A minibinder against an Actinomycetes alanine-tRNA ligase

A methionine juts from a strand of this target, alanine-tRNA ligase from an Actinomycetes bacterium, offering a flexible, greasy side chain beside backbone that can pair with another strand.

The target sequence, possibly a single domain of the enzyme: MKAKGRNRPEIPVVMFGTLIADGKVSAIATANEKAIELGVGANLMLQAALAFLDGRGGGKPDMAQGGGSNVNGVDDAIAAVKALIATKAAN

The starting design, a 79-residue minibinder: QSLEENFRKFKRVIKQLARKLNVKKLSVLAVELDEDEDEDEEAEVSIEVDAAGGKKITINGKKKPSTSIFINSILEIFQ

Modelled complex:
Amino acid sequence: MKAKGRNRPEIPVVMFGTLIADGKVSAIATANEKAIELGVGANLMLQAALAFLDGRGGGKPDMAQGGGSNVNGVDDAIAAVKALIATKAAN
Amino acid sequence: QSLEENFRKFKRVIKQLARKLNVKKLSVLAVELDEDEDEDEEAEVSIEVDAAGGKKITINGKKKPSTSIFINSILEIFQ
């Protein structure tokens, strides 16, 4: 049986979200320390998404925010973030 | 549980924006990268709000306890 130690570090977790309001899109990304160690940072997820949102933004590996004008690009932005996660998790 | 913990700071930002803006659609992707298993745990929730305040909720993800906690946390933002 695989042993999860009593003090096992947190599981790598990332989150990415978009909000559409007033004809604009806001994007938010977070990553915990373990996800950052695997090469999946919030700043990287945000940058992958911004091209599809015609947007700007930035932040740190643990949290990044941005916004853009292309509300029709949200599905493509999410797909790009998923692809990034899959590629970087292959360490 | 780990989705819930890491979602807390993400949720705080979303709540602040939702209080300031008239949000029409929220889409959230959460991924747990479990290297001890063959598949990652993903949850995706989309909430669309119509002009009358009605909500359409779309949920994609595996049916696990953490998925339910994540979904309820997202729904609380718009209650």

That methionine is Met15. The binder's first strand paired with the target's backbone from Pro12 to Ile20, while its first helix laid Phe7 and Phe10 against Met15. Its second strand reached Lys82 on a target helix. All structures and outcomes here were computed rather than measured, with each mutation judged by how a predictive model rated the interface.

Round 1 combined K9R in the first helix with T67L in the second, and the design ranked better. Arg9 kept the lysine's salt bridge to the target's Asp62 and added packing on Met63, as arginine's long side chain and flat charged end allow. Neither residue at position 67 held a steady target contact. Arg9 is the more visible explanation, though it was never tested alone. Both mutations entered the working design.

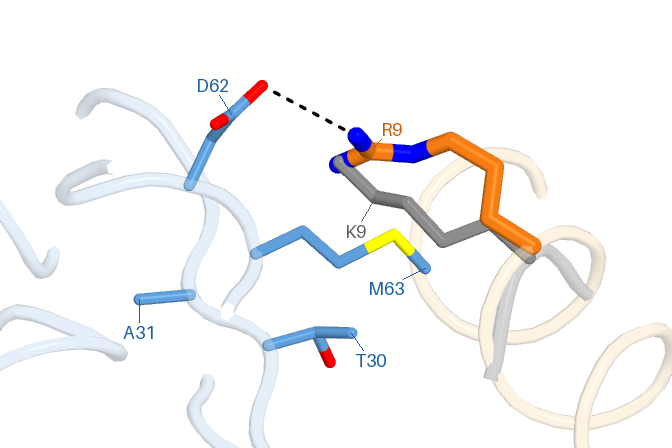
K9R near the target's Asp62 and Met63, with the old side chain gray, the new one orange and target residues blue. The close-ups each come from a single predicted structure, whose polar contacts are dashed; only those that persist from model to model count as bonds in the text.

In round 2, V28D in the first strand and E44Q in the second ranked far worse. No reliable pose emerged. Val28 had lightly touched the target's Phe16 and Gly17, and Glu44 had formed a salt bridge with its Lys82. Glutamine gives up that charge pairing, while aspartate puts a charge beside the paired strands, where shedding water could be costly. Both were discarded.

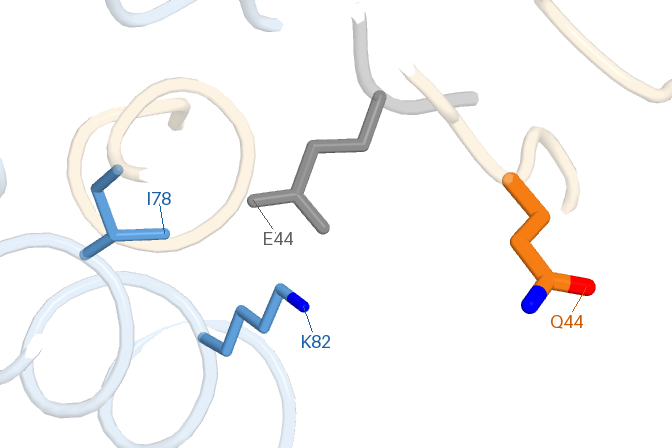
E44Q, overlaid on the earlier design's pose, with the target's Ile78 and Lys82.

Round 3 tried L3W in the first helix, S27L in the first strand and E35Q in the following loop, leaving the rank about the same. Leu27 kept the backbone hydrogen bond to the target's Thr18 and added packing on Ile78. However, Trp3 only grazed the target's Val13, where leucine had packed, and Gln35 lost the glutamate's contact with Leu38. Gains and losses may have cancelled, and nothing was kept.

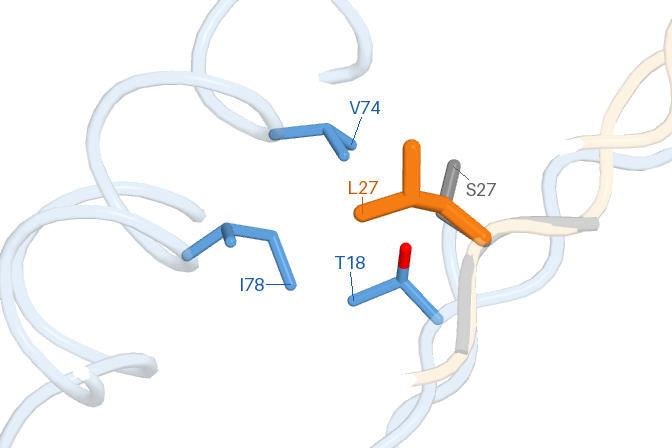
S27L with the target's Thr18, Val74 and Ile78.

The first-helix mutation I14V and the second-strand mutation E44A, in round 4, were predicted neither to stabilize nor to destabilize the complex appreciably. The shorter Val14 scarcely reached the target's Leu19 and Ile28, and Ala44 gave up the salt bridge to Lys82. That bridge thus appeared dispensable here, which shifts suspicion for round 2 toward V28D. The working design stayed as it was.

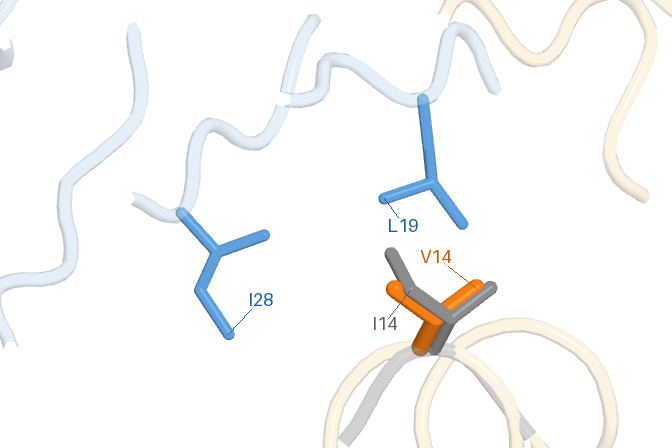
I14V with the target's Leu19 and Ile28.

Round 5 brought L17Q in the first helix with L29M and A30S in the first strand, and the design ranked much as before. Gln17 still packed on the target's Leu19. Met29 preserved the backbone bond to Phe16 and extended its packing from Lys82 to Phe16 and Val81, while Ser30, like alanine, only brushed the target strand. The added packing brought no net benefit, and none was adopted.

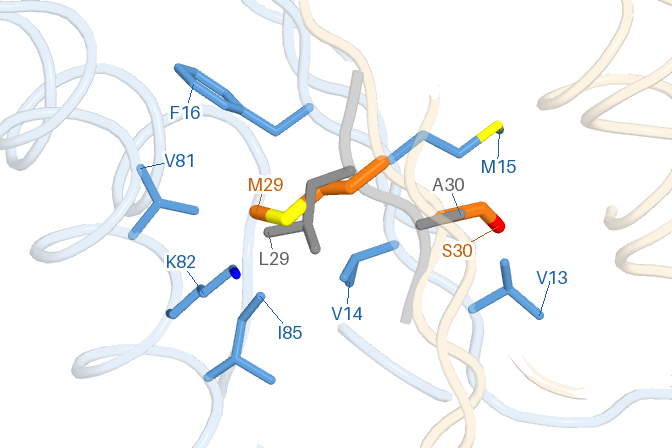
L29M and A30S with the target's Val13 to Phe16, Val81, Lys82 and Ile85.

Round 6, with S2A near the amino terminus, K25Y in the first strand and E35K in the loop after it, also left the rank essentially unchanged. Ala2 lost serine's hydrogen bond to the target's Glu10, and Lys35 slipped away from Leu38. Tyr25 reproduced lysine's backbone bond and packing with the target's Ile20, plausibly because backbone pairing accommodates many side chains. These too were set aside.

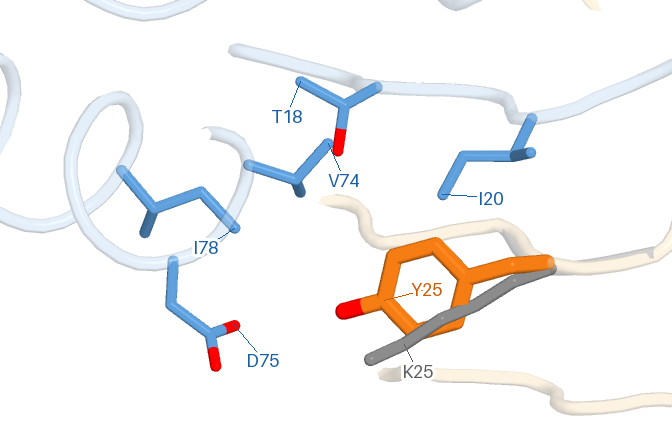
K25Y with the target's Thr18, Ile20, Val74 and Ile78.

Round 7 placed K25M, V28N and L33M in the first strand and was predicted to destabilize the complex greatly. The binder could not be placed with confidence. Lys25 and Leu33 had paired with the target's Ile20 and Pro12, and Leu33 had also packed among residues including Leu38 and Val40. Blame cannot be isolated, but both polar replacements of Val28 accompanied a lost pose. Valine, nonpolar and well suited to strands, may support the pairing despite its slight direct contact. All were rejected.

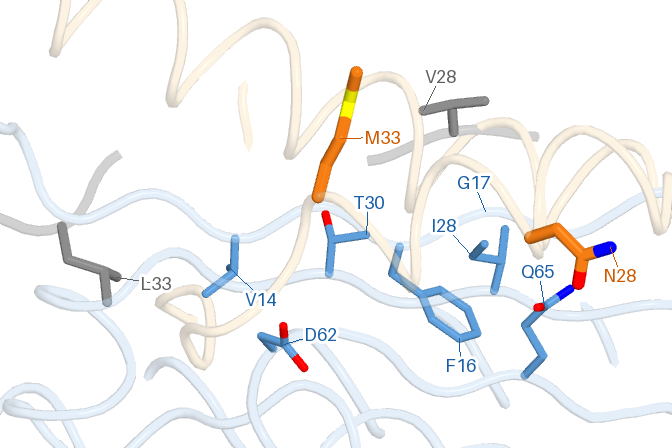
L33M and V28N, overlaid on the earlier design's pose, with target residues including Val14, Phe16, Gly17 and Ile28.

In round 8, L33I in the first strand, with F70R and I74V in the second helix, ranked better. Ile33 kept the backbone bond to the target's Pro12 and the packing on Pro12, Leu38 and Val40, exchanging Ala35 and Lys88 for Ile85 and Ala89. Its branched shape may suit both the strand and this nonpolar hollow. Arg70 touched the target's Val13 as well as Met15, whereas phenylalanine had reached only Met15. Position 74 had no steady target contact either way. The three share the credit, and all joined the working design.

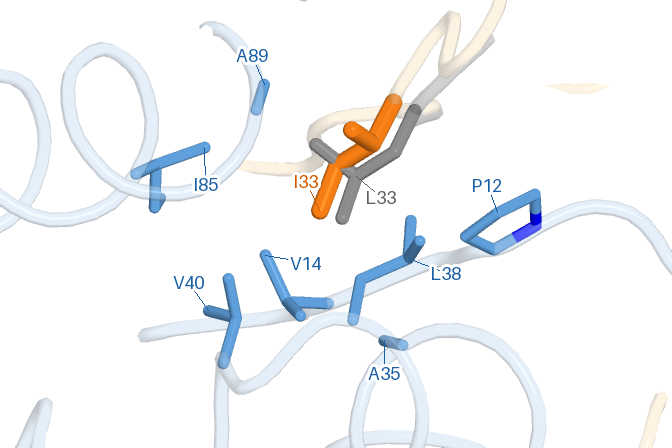
L33I with the target's Pro12, Leu38, Val40, Ile85 and Ala89.

Round 9 put asparagine into the first and second strands, as S27N and S46N, with no real change in rank. Asn27 retained the backbone bond to the target's Thr18 and reached Ile78, while position 46 remained without a steady partner. As in round 3, touching Ile78 came with no evident reward. The pair was not carried forward.

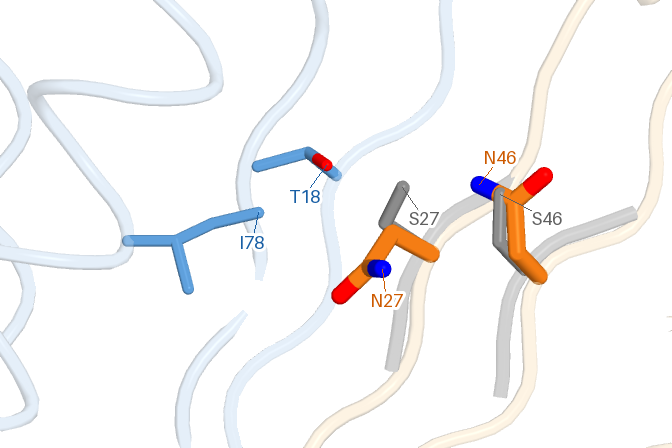
S27N and S46N with the target's Thr18 and Ile78.

N6V and Q16E in the first helix, with K55M in the third strand, made round 10 rank worse. Asn6 had hydrogen-bonded to the target's Thr30 and the backbone of Ala31. Val6 packed on Met15, Thr30 and Asn32 but has no polar group to replace those bonds, and the binder's Arg9 also lost its contact with Met63. Since positions 16 and 55 had no steady target contacts, N6V is the likeliest cause. The working design was retained.

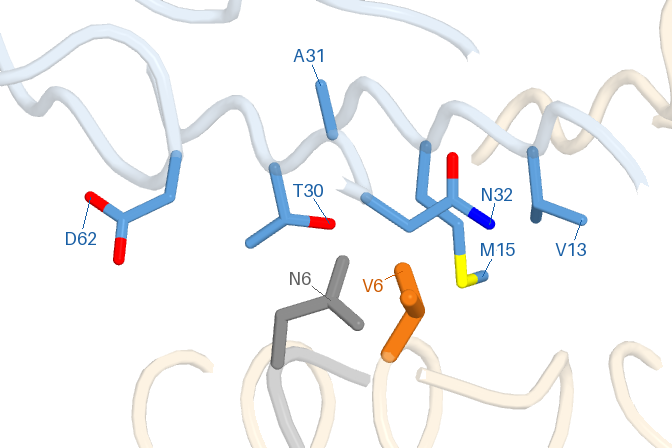
N6V with the target's Met15, Thr30, Ala31 and Asn32.

Round 11 made E42V and E44K in the second strand, which were predicted to destabilize the complex. Both glutamates had formed salt bridges with the target's Lys82. Val42 hardly touched that lysine, and Lys44 only skimmed Asp75 and Ile78. Since losing Glu44 had been tolerated in round 4, the cost probably came from removing both acids, from placing a positive charge near Lys82, or from the two together. Neither was kept.

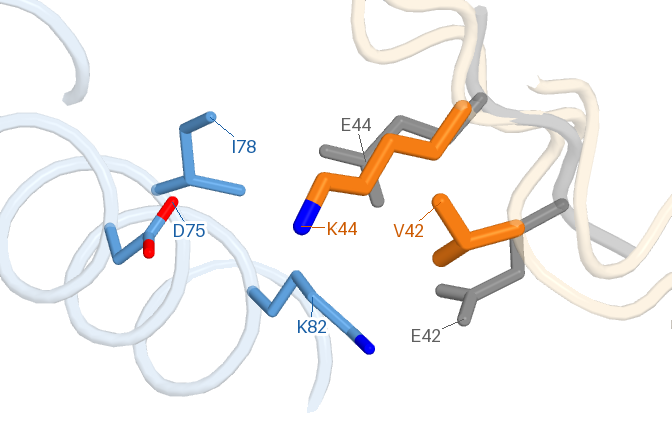
E42V and E44K with the target's Asp75, Ile78 and Lys82.

With E32F in the first strand and S68E in the second helix, round 12 ranked worse. Phe32 packed on the target's Ile11, as glutamate had, and added Val13. Elsewhere, the binder's Phe10 lost Ala29, its Ile33 lost Val40, and its Glu42 lost the salt bridge to Lys82. Position 68 had no steady target contact. The bulky ring may have nudged its neighbors out of place, and the pair was dropped.

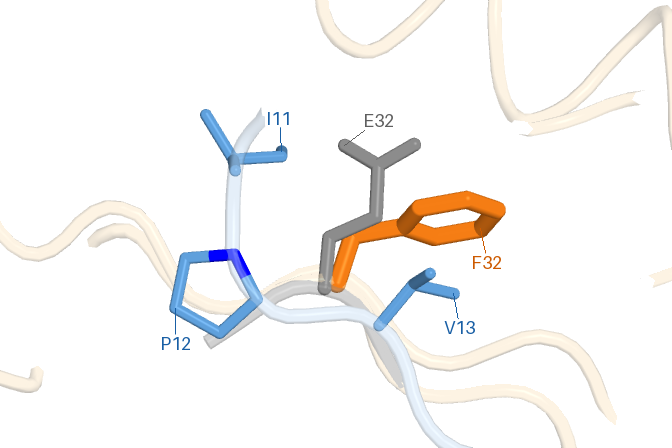
E32F with the target's Ile11, Pro12 and Val13.

Round 13 paired E32F with a different second-helix mutation, S66E, and ranked far worse. Phe32 again reached the target's Ile11 and Val13, and Phe10 again lost Ala29, while Ile33 lost both Val40 and Ile85. The recurring losses point toward Phe32, although each trial also added a glutamate. Position 66 made no steady target contact, so the contacts do not fully explain the larger drop. The working design stood.

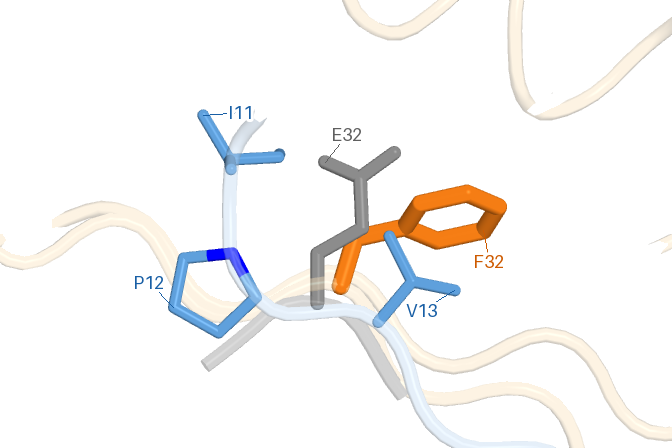
E32F beside the target's Ile11, Pro12 and Val13.

In round 14, the first-helix mutations N6R and F10P were predicted to destabilize the complex severely. No trustworthy pose remained. Phe10 had covered the target's Met15, Phe16, Ile28, Ala29 and Thr30, and Asn6 had hydrogen-bonded alongside it. Proline removes the ring and tends to break a helix, so it probably did much of the damage, though arginine may have contributed. Both were rejected.

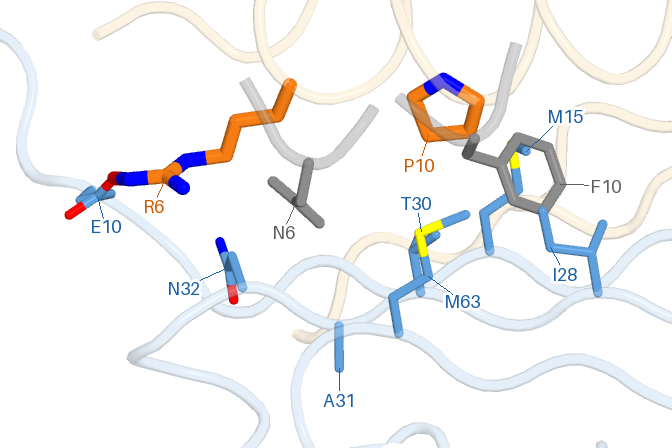
F10P and N6R with target residues including Met15, Ile28, Thr30 and Ala31.

Round 15 introduced D40I and S46N in the second strand, and the design ranked better. Asp40 had only grazed the target's Ile85, Ala86 and Ala89, a nonpolar helix face with little to offer a charge. Ile40 packed on all of them. Asn46 had no steady target contact and had featured in the neutral round 9, so the isoleucine probably drove the gain. Both entered the working design.

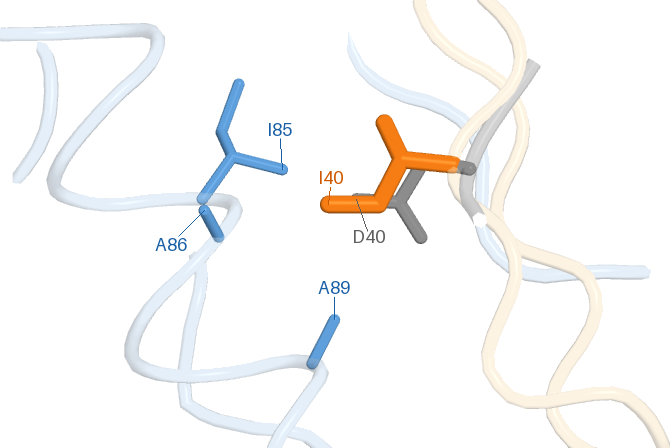
D40I with the target's Ile85, Ala86 and Ala89.

Round 16 combined N6V in the first helix with L21G in the following loop and ranked worse. Val6 packed on the target's Thr30, Ala31 and Asn32 but forfeited asparagine's hydrogen bond to the Ala31 backbone, echoing round 10. Gly21, lacking a side chain, gave up leucine's packing on the target's Ala21. Either loss could have mattered, and neither mutation was kept.

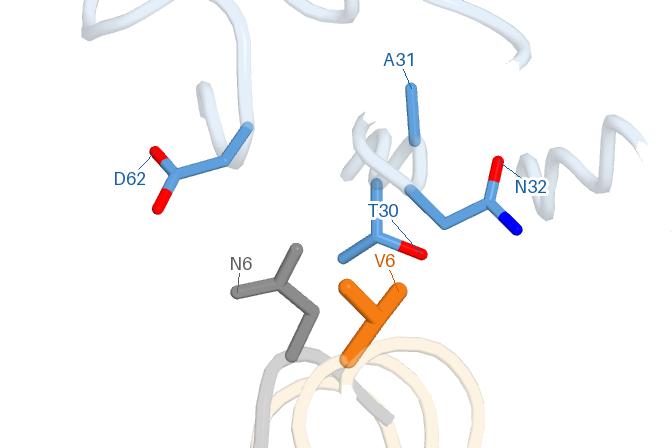
N6V with the target's Thr30, Ala31, Asn32 and Asp62.

The best design was therefore that of round 15, carrying K9R, L33I, D40I, S46N, T67L, F70R and I74V. It ranked far better than the start and had a confidently predicted interface.

Its sequence: QSLEENFRRFKRVIKQLARKLNVKKLSVLAVEIDEDEDEIEEAEVNIEVDAAGGKKITINGKKKPSLSIRINSVLEIFQ

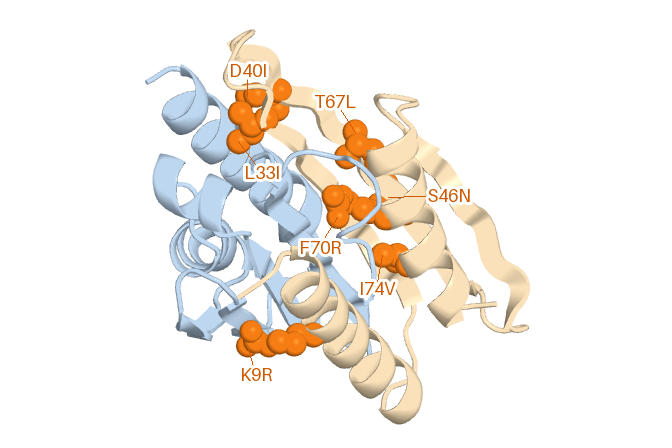
The whole final complex, with the target pale blue, the binder pale orange and side chains that differ from the start as orange spheres.

Against this target, the predictions favor a binder strand paired from the target's Pro12 to Ile20, with valine at binder position 28. Above it, they favor a helix that sets an aromatic Phe10 on the target's Met15 and Ile28, a hydrogen-bonding Asn6 by Ala31, and Arg9 by Asp62 and Met63. Branched nonpolar residues at binder positions 33 and 40 suit the patch around the target's Ile85 and Ala89, and at least one acid at 42 or 44 suits Lys82. Arg70 by Val13 and Met15 belonged to an improved combination, while positions 25, 27 and 35 appeared tolerant.

With the caution that mutations were tested in groups, the predictions argue against polar residues at binder position 28, proline at 10, valine at 6, phenylalanine at 32, and replacing the acids near the target's Lys82 with nonpolar and positive side chains. They favor added packing mainly where it covers a nonpolar patch and leaves the surrounding hydrogen bonds and salt bridges intact.